A loop tyrosine, set between an aspartate and a serine, was the landmark of the surface considered here, on a rhodanese domain-containing protein from Naegleria. The binder was a nanobody of 119 residues.

Target sequence: MKIEFIEPEDLRYRIESNDQNFHIIDLRDYDYSVGYIRTPTEEQYHHITTEEFTTEVVKQLISENVLSSNSRVDFIFHCFYSQQRGPTAAMKMSNILKNLDDSNSDVESRIGVKVLRGGWGLWNTRFYNDEKVIVKLPDSEEEESTSDEDDDEY

Starting nanobody sequence: QVQLVESGGGLVQAGGSLRLSCAASGSIFFILSMGWYRQAPGKQRELVATITHNGFKIYADSVKGRFTISRDNAKNTVYLQMNSLKPEDTAVYYCRHRIYQRRDAYDYWGQGTQVTVSS

The predicted pose of the binder on its target:
Amino acid sequence: MKIEFIEPEDLRYRIESNDQNFHIIDLRDYDYSVGYIRTPTEEQYHHITTEEFTTEVVKQLISENVLSSNSRVDFIFHCFYSQQRGPTAAMKMSNILKNLDDSNSDVESRIGVKVLRGGWGLWNTRFYNDEKVIVKLPDSEEEESTSDEDDDEY
Amino acid sequence: QVQLVESGGGLVQAGGSLRLSCAASGSIFFILSMGWYRQAPGKQRELVATITHNGFKIYADSVKGRFTISRDNAKNTVYLQMNSLKPEDTAVYYCRHRIYQRRDAYDYWGQGTQVTVSS
């Protein structure tokens, strides 16, 4: 299993093609803001922090999304910039896949592990306000009327 | 402000069951995840279970198969069904919601509910 990057435009093409054979693993935590990547179905997007991304979670993702079919499935990792948390989690998944039960070696060959180049930051900049590929988080009365207070909480 | 209130704790014999509830109230904009943590005396707070806004469930190895997390989005409430309880499950259980607010995600915590499992 080799980790590779996927460019924003290539992932956008998969989304617009209604490709259901990929899953986004969004590892943002304190820096989760603005929105997230829109996927063809809600079940293709997972907000799972690095603390939560364990061997058992990997097995669960495989069981729910890979073992149910014969399709190749890509897991696409990102964080805010895809420089640390994203690549680290992708390497962890690759190592777990190499150590899976030998009786399921064909399952490993059907799993791709990729990192979204530039993470959420580049995605949001490249496709700013495009609701075809971005789910915006809802506004709040507090954000609208008292934004300075939230900034103080950082 | 967001307030989380846990309920359902108590004393139970080993092998028994309890169901925890946690209701969130206040200025709730978008809940990213809901979950449960626990802390035994002298130990660090540890994850028990989390459910994300799209329904993905995460369990600690020590509770998998015995505990079930669920939610009611209309009530902003998360539940933890705890079966086959062991004395090792004795702890204060804390509800946590991760909520997007003003361009950032924040963790909000309840005050905790005591679960005591006697042998």

Residues are numbered sequentially along each chain, not by an antibody scheme, which makes that tyrosine the target's Tyr32. All structures and changes in binding were predicted by computer, and none was measured at the bench. Each round made one substitution in the reference, meaning the best design so far. The first reference, the starting nanobody, could not be placed on the target with confidence.

## Round 1: Lys57→Thr

Predicted binding held with Lys57→Thr in the binder's CDR2. The substitution exchanged a long, positively charged side chain for a short, neutral one. Neither version had a reliable pose from which to read contacts, and lysine stayed.

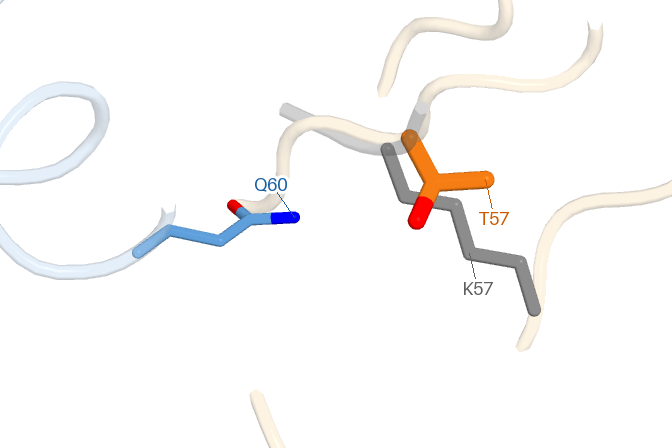
Lys57→Thr near target Gln60, with the old side chain in gray, the new one in orange and the target in blue. These views use one predicted model apiece and draw its polar contacts as dashes; the text counts only contacts that most of the models share.

## Round 2: Gln101→Arg

Assessed with Gln101→Arg in CDR3, the binder was predicted to perform like the reference. Extra positive charge might seem suited to so acidic a target, but the placement remained uncertain and no salt bridge could be assigned. Glutamine was retained.

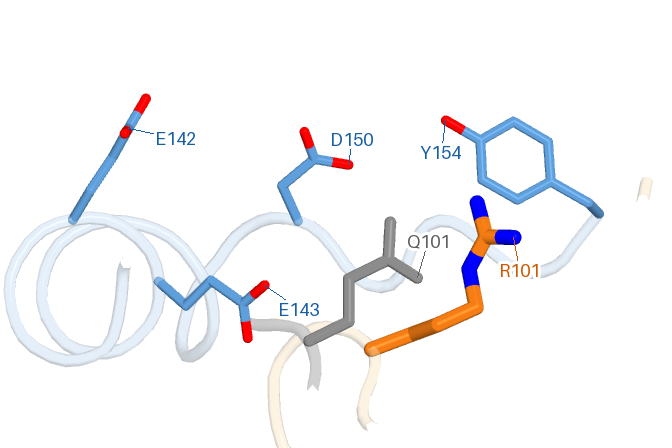
Gln101→Arg with target Glu142, Glu143, Asp150 and Tyr154.

## Round 3: Ile58→Trp

When Ile58→Trp was applied to CDR2, predicted binding went down. Tryptophan needs considerably more room than isoleucine and may have fitted poorly, although there were no trustworthy contacts to confirm this. The substitution was dropped.

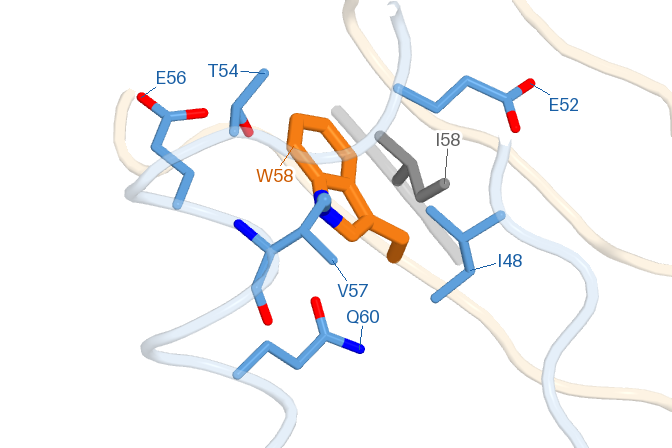
Ile58→Trp among target residues including Ile48, Glu52, Val57 and Gln60.

## Round 4: Phe56→Tyr

For Phe56→Tyr in CDR2, the prediction was that binding held steady. Tyrosine preserved the aromatic ring and added a hydroxyl group, but with both complexes uncertain, no partner for that group could be identified. The reference kept phenylalanine.

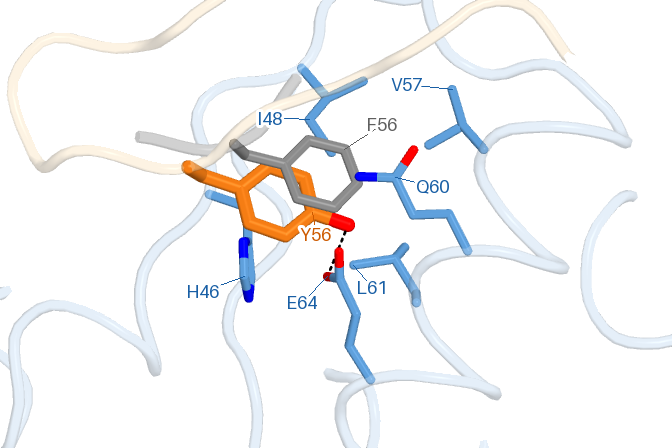
Phe56→Tyr with target His46, Ile48, Val57, Gln60, Leu61 and Glu64.

## Round 5: Phe30→Ile

With Phe30→Ile in place in CDR1, modelled binding was weaker than for the reference. Both side chains are hydrophobic, so the loss suggested that the size or flat shape of the ring mattered. Neither pose was secure enough to show why, and phenylalanine remained.

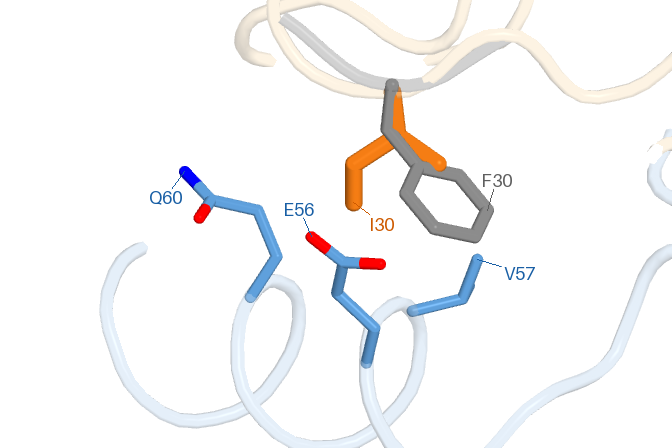
Phe30→Ile near target Glu56, Val57 and Gln60, with the old binder laid onto the new pose.

## Round 6: Tyr106→Phe

The CDR3 variant Tyr106→Phe was predicted to bind on a par with the reference. Removing the hydroxyl left the binder's position on the target as unsettled as before, with no sign that the group was needed. The reference was unchanged.

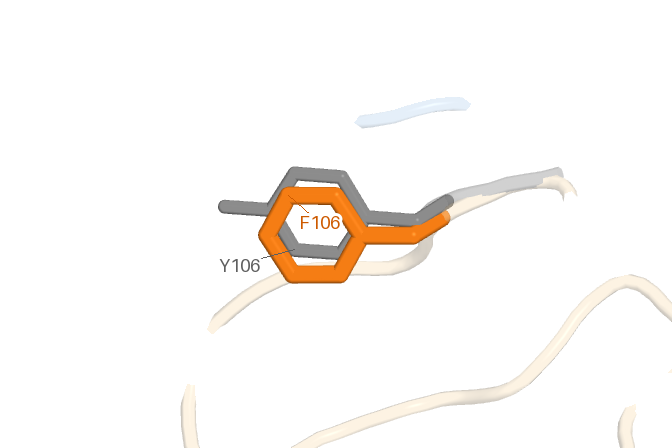
Tyr106→Phe, with the old binder superimposed on the new pose and no target residue near enough to draw.

## Round 7: Arg102→Asp

Computed binding held with Arg102→Asp in CDR3. Reversing a charge can be costly within a salt bridge, but neither design gave a dependable pose in which to look for one. The starting sequence remained the reference.

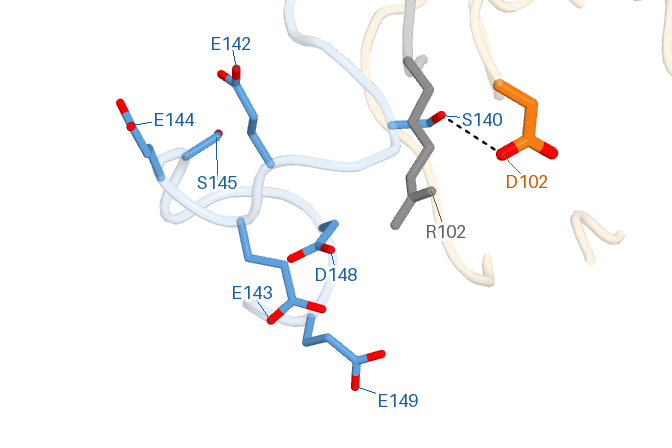
Arg102→Asp beside target residues including Glu142, Glu143, Glu144 and Asp148.

## Round 8: Phe29→Asn

Assessed with Phe29→Asn in CDR1, the binder was predicted to outperform the reference. Whereas the phenylalanine design had no settled placement, the binder's Asn29 formed a hydrogen bond to the backbone of target Pro138. A short amide is a natural partner for exposed backbone in a loop, and this bond may have helped to fix the binder's orientation. The variant became the reference.

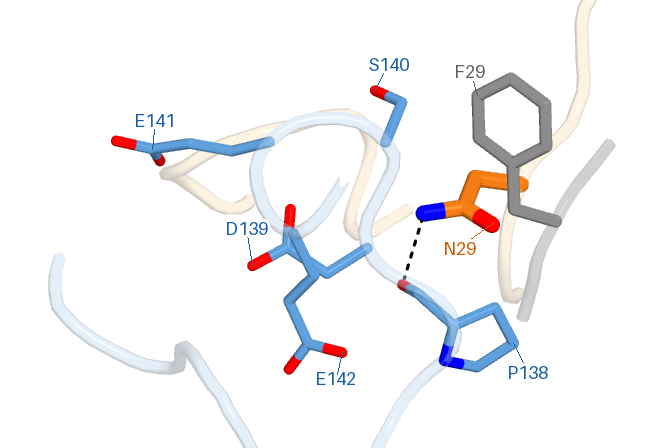
Phe29→Asn alongside the target segment from Pro138 to Glu142.

## Round 9: Leu32→Ile

When Leu32→Ile was applied to CDR1, predicted binding stayed flat. The binder's Leu32 had rested against the target's Tyr32. Isoleucine, equal in size but differently branched, kept that contact and also touched target His47. The added contact brought no evident advantage, so leucine stayed.

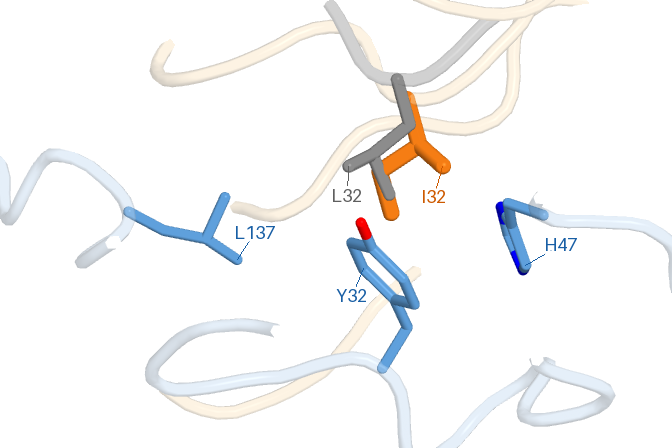
Leu32→Ile with target Tyr32, His47 and Leu137.

## Round 10: Asp104→Arg

For Asp104→Arg in CDR3, the result was a large improvement in predicted binding. Aspartate had only grazed target Tyr30 and Tyr32, whereas arginine made a hydrogen bond to the backbone of Tyr30.

Arginine has a long reach and can donate hydrogen bonds, which a charged aspartate cannot. This target loop also contains aspartates, so replacing a negative charge with a positive one may have helped as well. Arg104 joined Asn29 in the reference.

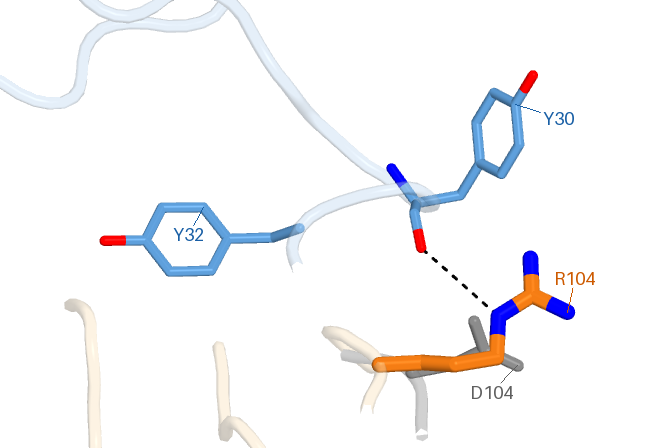
Asp104→Arg beside target Tyr30 and Tyr32.

## Round 11: Ile58→Val

With Ile58→Val in CDR2, modelled binding was weaker than for the reference. Isoleucine had lain against target Ile48 and Val57, while valine, one carbon smaller, reached only Val57. A salt bridge appeared elsewhere, between binder Arg102 and target Glu144, but apparently did not compensate. Since tryptophan had also fared worse, the position seemed to prefer a hydrophobic side chain of intermediate size. Isoleucine was kept.

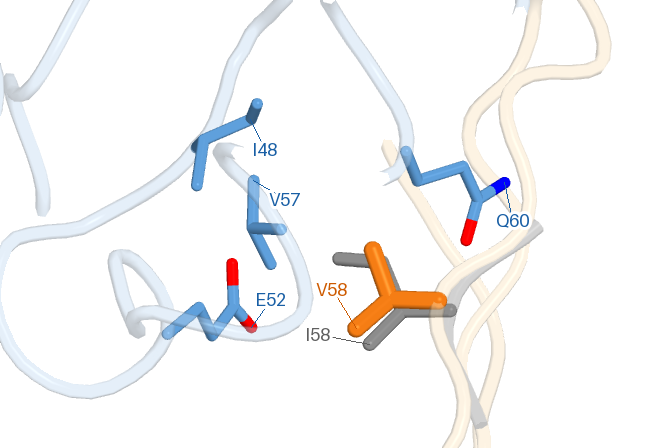
Ile58→Val with target Ile48, Glu52, Val57 and Gln60.

## Round 12: Leu32→Met

The CDR1 variant Leu32→Met was predicted to bind far more loosely than the reference. Methionine kept leucine's contact with target Tyr32 and added His47, as isoleucine had done without penalty in an earlier reference, so these contacts did not explain the loss. Nearby, however, binder Asn29 ceased to pack against target Pro138, hinting that the longer side chain had displaced the loop. The substitution was rejected.

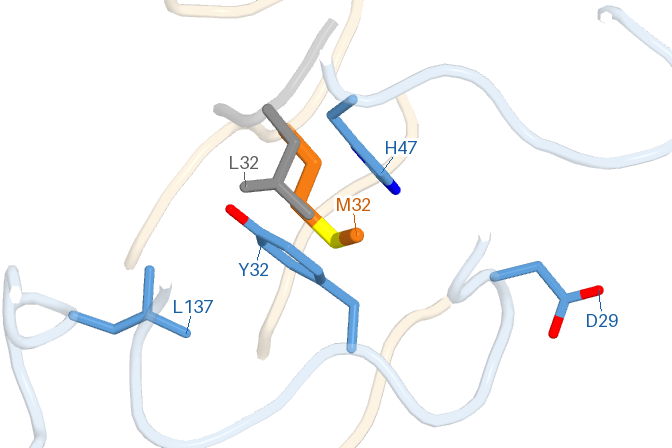
Leu32→Met among target Asp29, Tyr32, His47 and Leu137.

## Round 13: Thr50→Asp

Predicted binding worsened sharply with Thr50→Asp in CDR2. The neutral threonine had made only glancing contact with target Glu52, and aspartate put a negative charge close to that glutamate. Repulsion between the carboxylates was the likely cause: a position that contributes little contact can still restrict which charge is tolerated. Threonine remained.

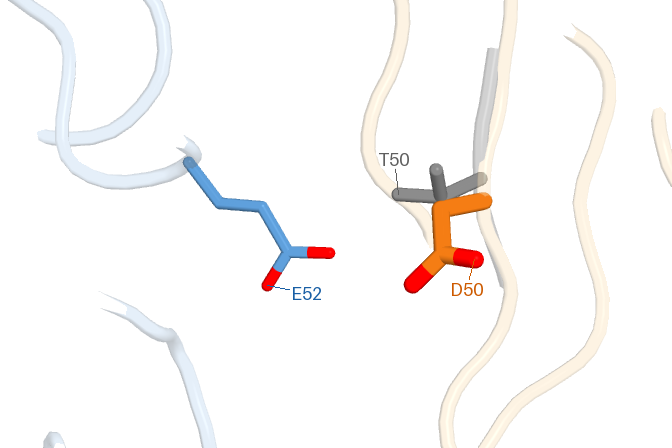
Thr50→Asp next to target Glu52.

## Round 14: Asn29→Met

Assessed with Asn29→Met in CDR1, the binder fell far below the reference in predicted binding. Asparagine had both packed against target Pro138 and hydrogen-bonded to its backbone, whereas methionine lay against target Asp139. Like the original phenylalanine, methionine has no side-chain donor, which supported the inference that the hydrogen bond mattered. Asn29 was retained.

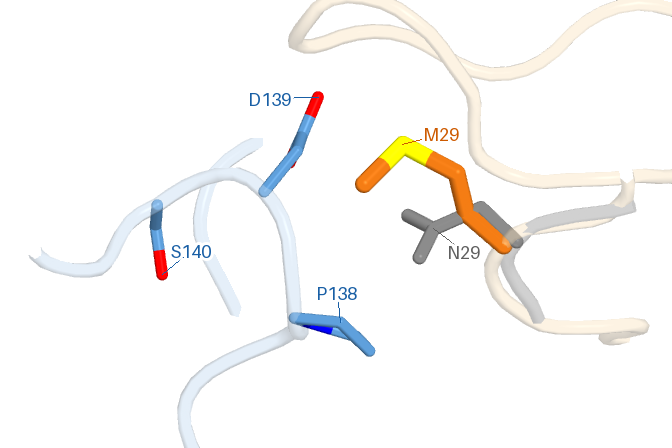
Asn29→Met with target Pro138, Asp139 and Ser140.

## Round 15: Phe30→Asp

When Phe30→Asp was applied to CDR1, predicted binding dropped steeply. The ring had covered target Leu137 and Pro138, while aspartate found no consistent partner. Binder Asn29 also lost its hydrogen bond and packing with Pro138, and binder His53 lost contact with target Tyr36.

The binder's Tyr100 took up packing and a backbone hydrogen bond at Pro138, evidently without making up the difference. Together with the isoleucine result, this suggested that the ring anchored CDR1 on a nonpolar patch. Phenylalanine stayed.

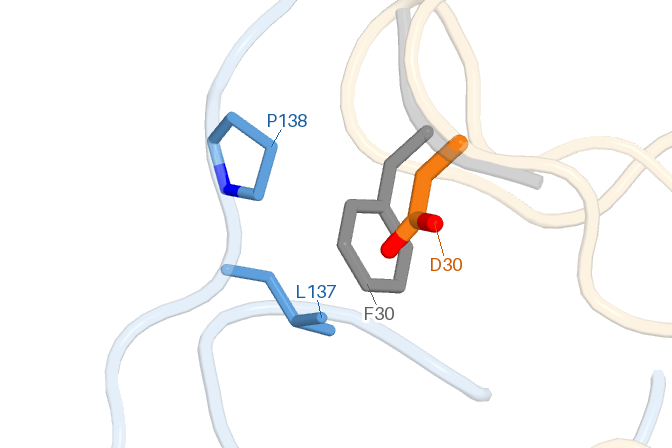
Phe30→Asp beside target Leu137 and Pro138.

## Round 16: Tyr100→Asp

For Tyr100→Asp in CDR3, the prediction was a severe deterioration in binding. Tyrosine had nestled against target Tyr32, Ser33, Val34 and Leu137 and hydrogen-bonded to the backbone of Val34. With aspartate, the binder could no longer be placed reliably. A small, charged side chain presumably could not bridge these two target loops as the ring and its hydroxyl had. The reference kept Tyr100.

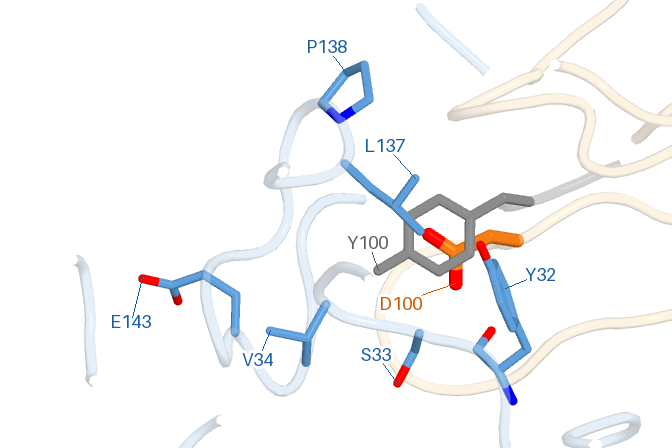
Tyr100→Asp among target residues including Tyr32, Ser33, Val34 and Leu137.

## Round 17: His53→Phe

With His53→Phe in CDR2, modelled binding was stronger than for the reference. Histidine had leaned on target Tyr36, and phenylalanine met both Tyr36 and Tyr45. Its slightly larger, less polar ring probably matched this aromatic pair better. The substitution was carried forward.

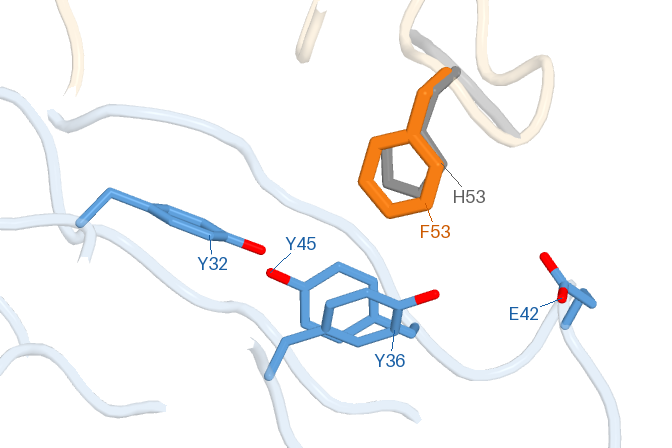
His53→Phe with target Tyr32, Tyr36, Glu42 and Tyr45.

## The resulting design

The best design combined Phe29→Asn, His53→Phe and Asp104→Arg. It was predicted to bind far better than the starting nanobody, through a confidently modelled interface.

Final sequence: QVQLVESGGGLVQAGGSLRLSCAASGSINFILSMGWYRQAPGKQRELVATITFNGFKIYADSVKGRFTISRDNAKNTVYLQMNSLKPEDTAVYYCRHRIYQRRRAYDYWGQGTQVTVSS

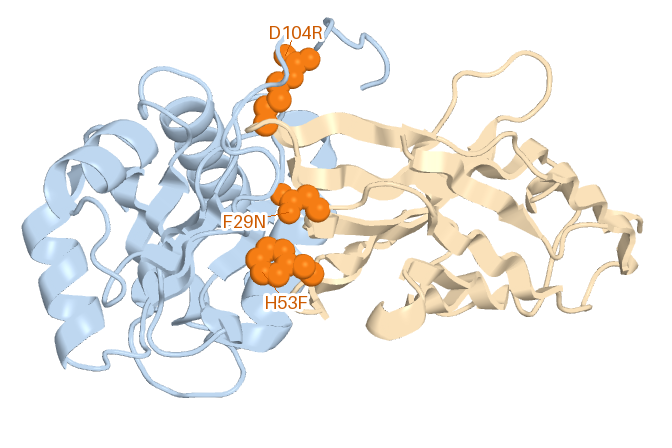
The whole final complex, with the target in pale blue, the binder in pale orange and the side chains introduced by Phe29→Asn, His53→Phe and Asp104→Arg as orange spheres.

## What the predictions favored

The predictions favored aromatic side chains at three binder positions: Phe30 on target Leu137 and Pro138, Phe53 on target Tyr36 and Tyr45, and Tyr100 across target Tyr32, Ser33 and Leu137, with a hydrogen bond to the Val34 backbone. Branched aliphatic residues of moderate size suited two others, with leucine or isoleucine at position 32 against target Tyr32, and isoleucine at 58 against target Val57. Binder Phe56 covered target His46, Ile48, Val57, Gln60 and Leu61, although it was varied only before a reliable pose emerged.

Hydrogen-bond donors were preferred beside the target's loop backbone, namely asparagine at binder position 29 and arginine at 104. In the final model, however, the bond to target Tyr30 came from the backbone of binder Ala105, so the arginine's benefit may have lain partly in charge or loop positioning. Binder Asn54 also bonded to the backbone of target Glu42 and Tyr45, and binder Arg96 and Arg98 formed salt bridges with target Glu52, but none of these was varied.

The predictions argued against aspartate at binder position 50, near target Glu52, or in place of the rings at 30 and 100. They also disfavored methionine at 29 or 32, isoleucine at 30, and both valine and tryptophan at 58. Overall, they favored a binder that laid closely fitting hydrophobic side chains on the target's nonpolar patches, offered donors to its loop backbone and met Glu52 with positive charge.